Client: How does an antibody grip a surface that mixes arginines, lysines and carboxylates with exposed hydrophobic side chains? That is the problem at this site on Veg protein from Bacillota.

The target sequence is: MAVEKHTTVEDIKHHLEENVGRKVFIRAHKGRRRYLETEGVLVQTYPKLFVVNLDQSNAVRRRSYTYADVLTENVEVTIDNQRVGFN

The starting Fv, numbered sequentially along each chain, is: VH: EVKLEESGGGLVQPGGSMKLSCAASGFTFVLAEMDWVRQSPEKGLEWVAEIENELNSPAIHYAESVKGRFTVSRDDSKSSVYLQMNSLRAEDTGIYYCSGFLFFYWGQGTLVTVSA VL: QVVLTQSPGIMSASPGEKVTITCSASSSLWNVYWFQQKPGTSPKLWIYSTSFLESGVPARFRGSGSGTSYSLTISRMEAEDAATYYCQQQDEYPFTFGGGTKLEIK

Computed backbone of the complex, before any changes:
């Protein structure tokens, strides 16, 4: 039996909870081949979602994402060169 | 406990103006994107506007049907978001909901009636 | 903009019956979001990111789909499930909703 990625929403939530205040890289997908790619800071975690401050152009923009978005790879989060939800 | 409470709806004539307010409590308001969604029997649910929280200059998005006539704003010190509606038309009639944090939270709505 | 077409517009189901509501998108989406609304109340987020149930949603609900085709399924209809269900996309501004499916209990 092949072992596929078995990361859960709880695994992603736990990983992010331990890294509040850390620099993150975000790649957020929006339809086919459209995406936002930027760096920022992980500000806060909540039961279903987390909040980041993102550096976009000449502004800092505050955005929310769900842990489900990370699991489904709609958003990719990288901390210390390690992608959250991957090993 | 999260609460969103809209106010400011009522009857207004075509071409008139109205300002809606939404007061939030029970979460860290400055961290949340906030949206306005309206509902009418003819069109169902229709997203109207979103204001994101940029620390200096928030990103703001509008439905094409309201662009140029409606202005969304927020006051983080009062945990409130506002919708200024100008040049109102009959098709703007509906219940206006405040929603936040990726639509996880909704207020009860406030009725706006645009009628001669 | 992305157009979401729900089917059927209205349906009835007996208690215990399986219910399927569909949402078809005019372009490929990453995810779809489902809202439940009962008369006189605001919409409630019901299923987010296609398949994740919000807190308090009974396990008989299931969301599925990909690309342009999504569905909400109730394995066994209960009277309390009678409501209007809306799908929504959040891939592109303007965000858009489907026209709704009114689900009635027989």

Consultant: It has to cover the nonpolar patches while leaving each charge either paired or in water. All the structures and outcomes we discuss are predictions, not measurements.

Client: What does heavy-chain T28P do?

Consultant: Thr28, in CDR-H1, hydrogen-bonds to target Tyr46. With proline, predicted affinity rises, and this becomes the template, the design that further mutations build on. Pro28 rests against Tyr46, so nonpolar contact seems to suit that ring, and proline may also stiffen the loop.

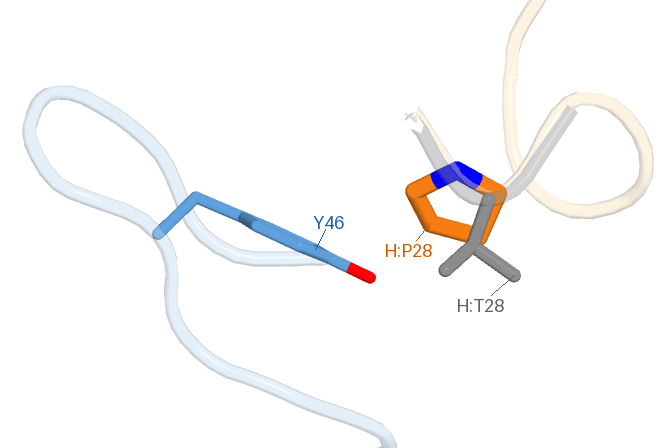
Heavy-chain T28P beside target Tyr46, with the old side chain gray, the new one orange and the target blue. Dashes in these pictures mark polar contacts in a single prediction; the description keeps to bonds found in a majority of the models.

Client: And heavy-chain L31P/L102I/F104Y?

Consultant: Leu31 touches target Val43, Tyr46, Val51 and Arg62; Leu102 meets target Ser64 and Tyr65; Phe104 covers target Lys48, Leu49 and Thr66. The variant underperforms badly in silico. It has no reliable placement, so the cause is unclear, though disturbing several packing residues together may be too much.

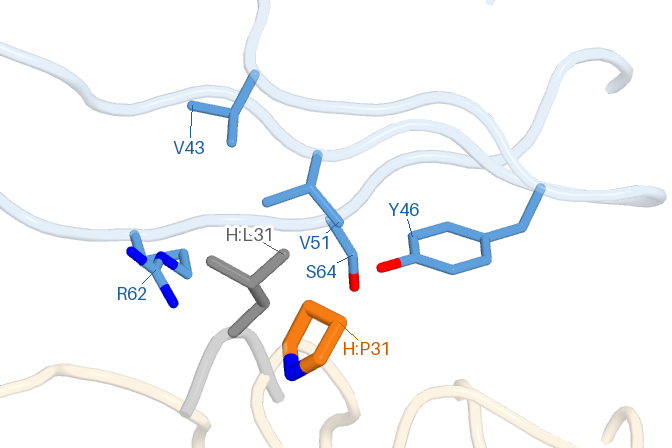
Heavy-chain L31P with target Val43, Tyr46, Val51 and Arg62.

Client: What about heavy-chain F103Y with light-chain N31Q?

Consultant: Phe103 has no lasting target contact, and Asn31 only grazes target Asp69, Thr72 and Asn74. The modelled interface improves, and both mutations enter the template. Gln31 hydrogen-bonds to Asp69 and Thr72 and lies against Asn74, plausibly thanks to its longer reach. Tyr103 makes no steady contact, but an indirect contribution cannot be excluded.

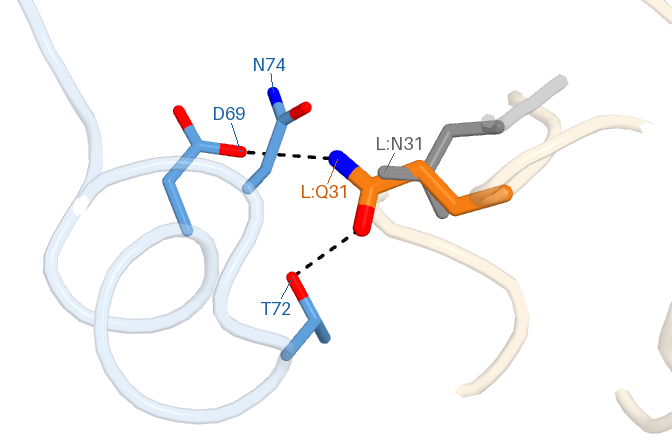
Light-chain N31Q with target Asp69, Thr72 and Asn74.

Client: How does light-chain S27T/F52L fare?

Consultant: Ser27 does not engage the target, whereas Phe52, in CDR-L2, covers its helical residues Val9, Ala68 and Leu71. Predicted affinity falls. Thr27 stays unengaged and Leu52 keeps only Ala68, suggesting that leucine is too small to span this patch.

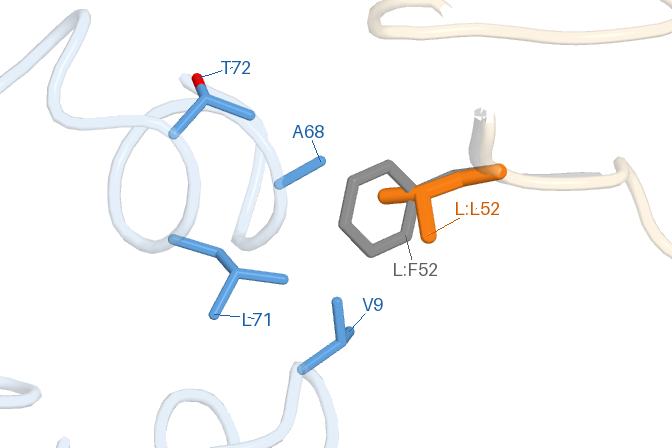
Light-chain F52L with target Val9, Ala68, Leu71 and Thr72.

Client: Suppose heavy-chain E54D accompanies light-chain Q31N.

Consultant: Glu54 leans on target Arg61 and forms a salt bridge with it, while Gln31 bonds to target Asp69 and Thr72. Predicted binding is about level, so the template stands. Asp54 loses steady contact and Asn31 bonds only to Thr72. Glutamine's extra contacts therefore look dispensable here, a caution against crediting it alone for the earlier gain.

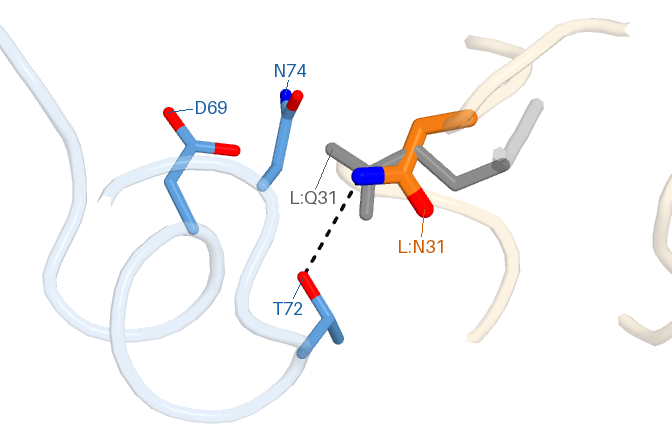
Light-chain Q31N with target Asp69, Thr72 and Asn74.

Client: And light-chain Q31N with heavy-chain L55I/L102N?

Consultant: Gln31 has those same bonds, Leu55 holds target Val60 through packing and a backbone hydrogen bond, and Leu102 lies on target Ser64 and Tyr65. This round is computed to be unfavorable. Asn31 again bonds only to Thr72, Ile55 keeps just the backbone bond, and Asn102 hydrogen-bonds to Ser64. Those new polar contacts probably fail to repay the lost nonpolar packing.

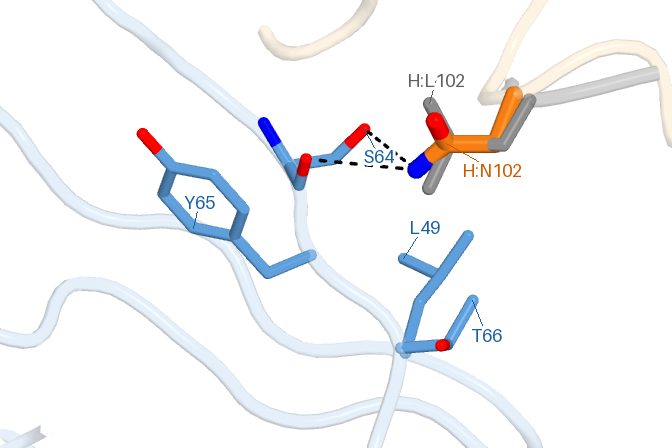
Heavy-chain L102N with target Leu49, Ser64, Tyr65 and Thr66.

Client: What happens with light-chain W30N/S49R?

Consultant: In the template, Trp30 sits against target His29, and Ser49 skims target Thr66, Ala68, Asp69 and Thr72. The pair is predicted to diminish binding sharply, leaving no trustworthy arrangement to inspect. Losing the broad indole ring or crowding arginine into a serine's space could each be responsible.

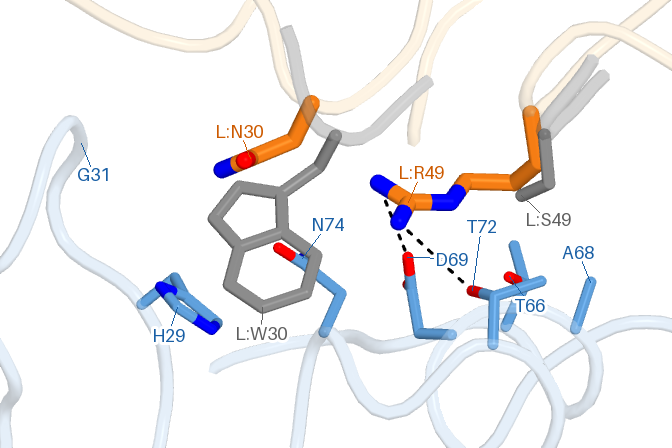
Light-chain W30N/S49R with target residues including His29, Thr66, Ala68, Asp69 and Thr72.

Client: What of light-chain Y48W?

Consultant: Tyr48 is a framework residue that contacts target Thr66 and Ala68. The modelled interface deteriorates greatly. Tryptophan keeps both partners, but light-chain Gln31 loses target Asp69, and heavy-chain Leu55 and Phe101 lose their packing against target Val60 and Val51, respectively. The larger ring may push the whole Fv out of position.

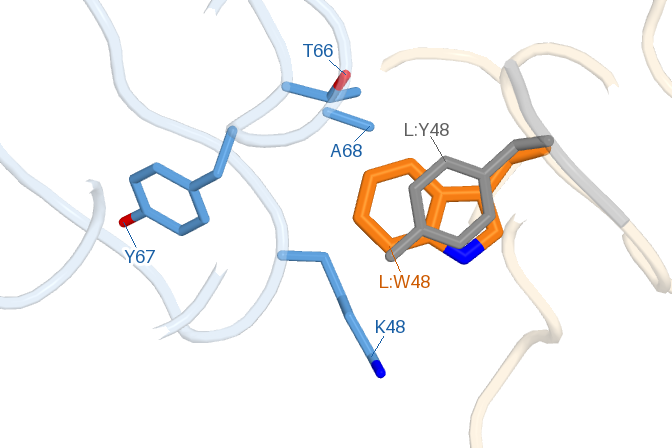
Light-chain Y48W with target Lys48, Thr66, Tyr67 and Ala68.

Client: What does heavy-chain E54D do alone?

Consultant: It shortens the glutamate paired with target Arg61. Predicted affinity is essentially unchanged, and the template keeps Glu54. Aspartate retains the packing and salt bridge and adds a hydrogen bond to the backbone of target Arg62, so either acid appears to fit.

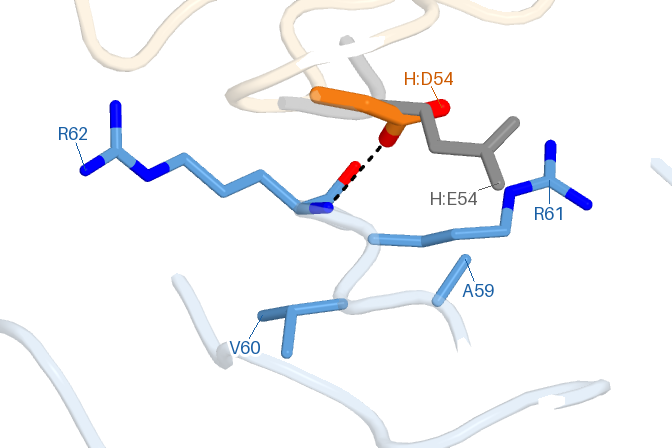
Heavy-chain E54D with target Ala59, Val60, Arg61 and Arg62.

Client: How about heavy-chain F101Y with light-chain E54P/D91K?

Consultant: Phe101, in CDR-H3, nestles among target Tyr46, Leu49 and Val51. Light-chain Glu54 pairs with target Lys48, and Asp91 shares a backbone hydrogen bond with target Gly31. The combination is computed to be highly unfavorable, and its binding geometry is uncertain. A hydroxyl in a nonpolar patch, a deleted salt bridge and a charge reversal are all plausible causes.

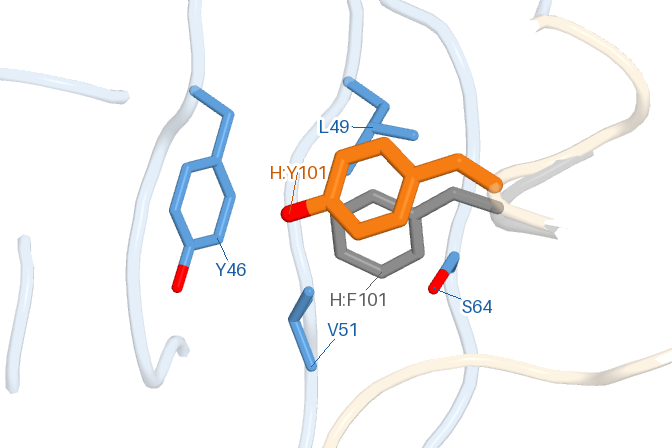
Heavy-chain F101Y with target Tyr46, Leu49, Val51 and Ser64.

Client: And heavy-chain E52D/S57E/L102D?

Consultant: Glu52 forms a salt bridge with target Arg63, Ser57 has no steady partner, and Leu102 covers target Ser64 and Tyr65. Predicted affinity falls steeply, and no dependable complex emerges. Burying a carboxylate in leucine's place is probably costly, although shortening Glu52 could also matter.

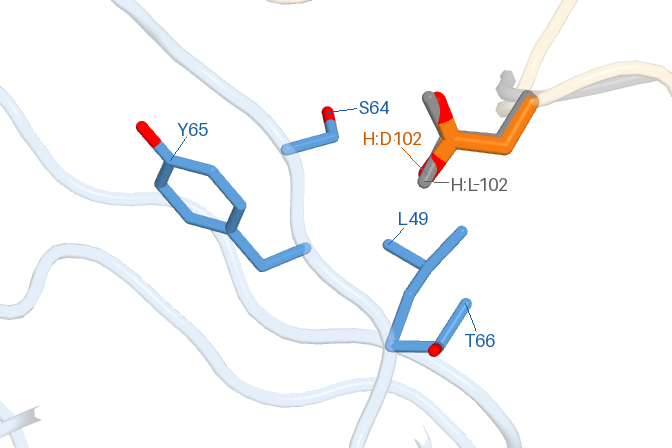
Heavy-chain L102D, overlaid on the template's pose, with target Leu49, Ser64, Tyr65 and Thr66.

Client: What comes of light-chain Y48D/L53M?

Consultant: Tyr48 rests on target Thr66 and Ala68, while Leu53 just brushes target Lys48. This variant underperforms by a wide margin in silico. Asp48 pairs with target Arg32 but sits close to target Asp69, and Met53 makes no lasting contact. Heavy-chain Glu33 also loses its hydrogen bonds to target Ser64. Lost aromatic packing and repulsion between the acids likely outweigh the new salt bridge.

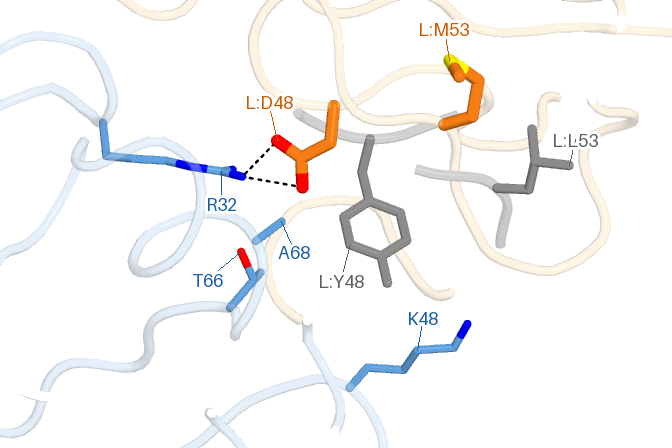
Light-chain Y48D/L53M with target Arg32, Lys48, Thr66 and Ala68.

Client: What about heavy-chain L55I by itself?

Consultant: Leu55, in CDR-H2, meets target Val60 through both packing and a backbone bond. The mutation is computed to be roughly neutral and is not kept. Ile55 only grazes Val60 and target Arg62, which suggests that this contact contributes little.

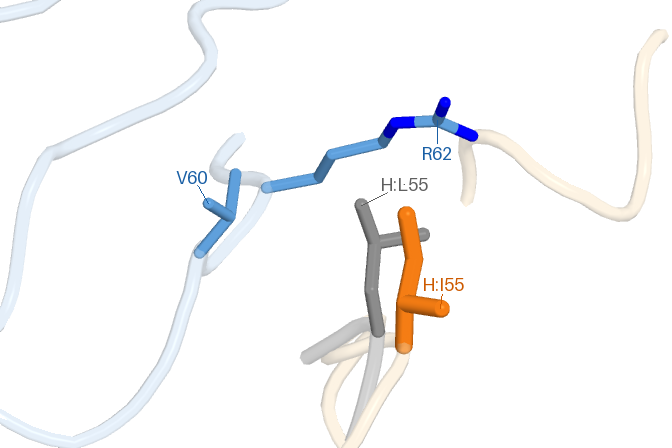
Heavy-chain L55I with target Val60 and Arg62.

Client: And heavy-chain F101R with light-chain S27T?

Consultant: Phe101 occupies the target patch of Tyr46, Leu49 and Val51, and Ser27 has no regular contact. Together the mutations are predicted to diminish binding severely. The Fv cannot be placed with confidence, but putting arginine's charge on a hydrophobic surface is the likelier cause.

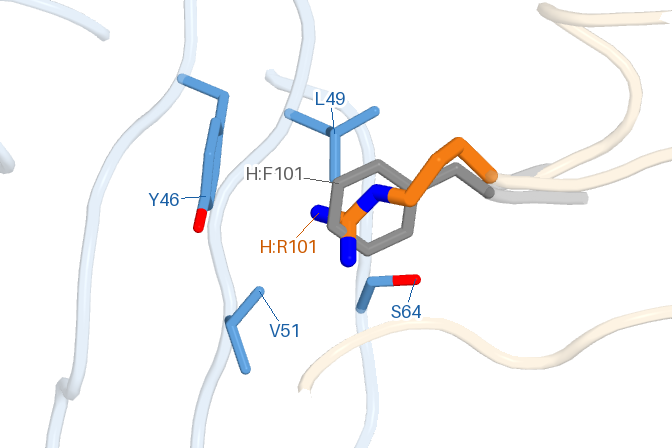
Heavy-chain F101R with target Tyr46, Leu49, Val51 and Ser64.

Client: How does heavy-chain F101V compare with the template?

Consultant: It offers that same patch a smaller side chain that is still nonpolar. The modelled interface deteriorates drastically. Val101 reaches only target Leu49, and neighboring heavy-chain Leu102 loses target Tyr65. Since this mutation stands alone, it indicates that hydrophobicity is not enough: the ring's size and shape seem to matter.

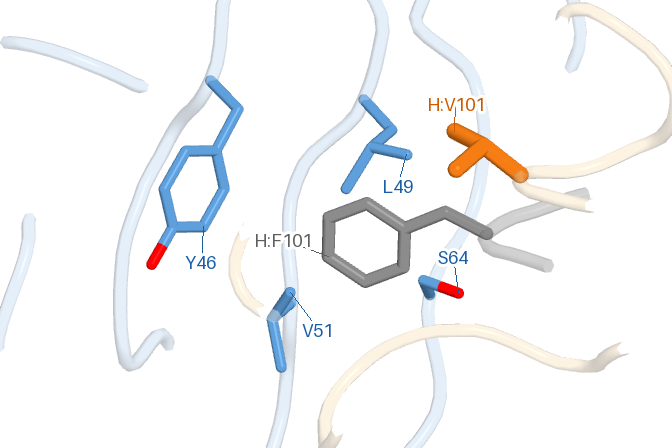
Heavy-chain F101V with target Tyr46, Leu49, Val51 and Ser64.

Client: What about heavy-chain E54D/S57E with light-chain F95Y?

Consultant: Glu54 pairs with target Arg61, while neither Ser57 nor Phe95 has a steady target contact. The variant outperforms the template in silico and replaces it. Asp54 lies against Arg61 without the salt bridge, Glu57 remains unengaged, and Tyr95 brushes target Arg63. These contacts hardly explain the gain, which may be indirect: heavy-chain Glu50 now pairs with Arg63, heavy-chain Glu33 presses against it, and light-chain Ser49 hydrogen-bonds to target Asp69. No single mutation can take the credit.

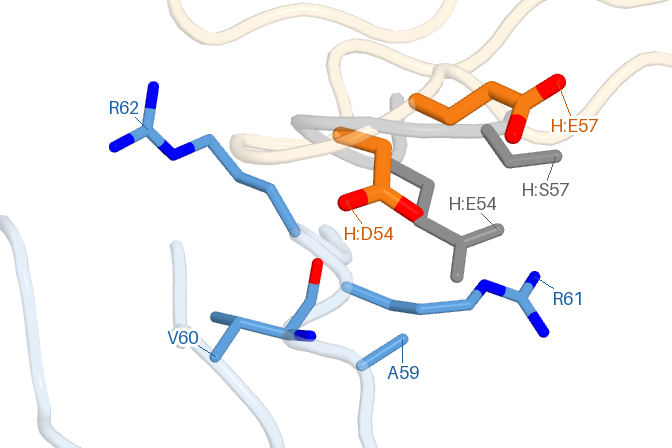
Heavy-chain E54D/S57E with target Ala59, Val60, Arg61 and Arg62.

Client: Which design comes out best overall?

Consultant: That one, carrying heavy-chain T28P/E54D/S57E/F103Y and light-chain N31Q/F95Y. It far outperforms the starting Fv in silico, and its interface is predicted with confidence.

Its sequence is: VH: EVKLEESGGGLVQPGGSMKLSCAASGFPFVLAEMDWVRQSPEKGLEWVAEIENDLNEPAIHYAESVKGRFTVSRDDSKSSVYLQMNSLRAEDTGIYYCSGFLYFYWGQGTLVTVSA VL: QVVLTQSPGIMSASPGEKVTITCSASSSLWQVYWFQQKPGTSPKLWIYSTSFLESGVPARFRGSGSGTSYSLTISRMEAEDAATYYCQQQDEYPYTFGGGTKLEIK

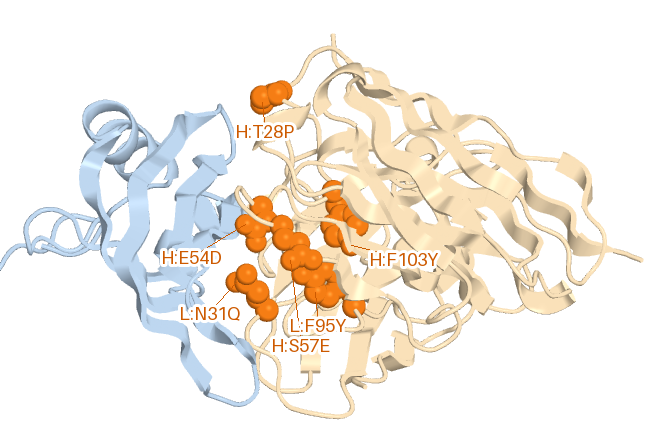
The whole final complex, with the target pale blue, the binder pale orange and the side chains that differ from the start as orange spheres.

Client: So what does this target want from a binder?

Consultant: The predictions favor closely fitted nonpolar packing. Heavy-chain Phe101, supported by Pro28, Leu31, Leu102 and Phe104, covers the target strands around Tyr46, Leu49, Val51 and Tyr65. Light-chain Tyr48 and Phe52 supply aromatic surface around target Ala68, and light-chain Trp30 does so at target His29. The evidence is most direct for Phe101 and Tyr48, where single mutations isolate the effect.

Around that packing, the favored design sets acids against basic residues: heavy-chain Glu33, Glu50 and Glu52 at target Arg63, with Glu52 also reaching target Arg61, and light-chain Glu54 and Glu92 at target Lys48 and Arg32. Neutral donors, light-chain Gln31 and Ser49, meet target Asp69. There is some latitude at heavy-chain position 54, which accepts either acid, and at 55, which accepts leucine or isoleucine.

The predictions argue against shrinking heavy-chain Phe101 or enlarging light-chain Tyr48. Less directly, they disfavor trimming the other aromatic contacts, putting polar or charged groups at heavy-chain positions 101 and 102, and placing an acid beside target Asp69.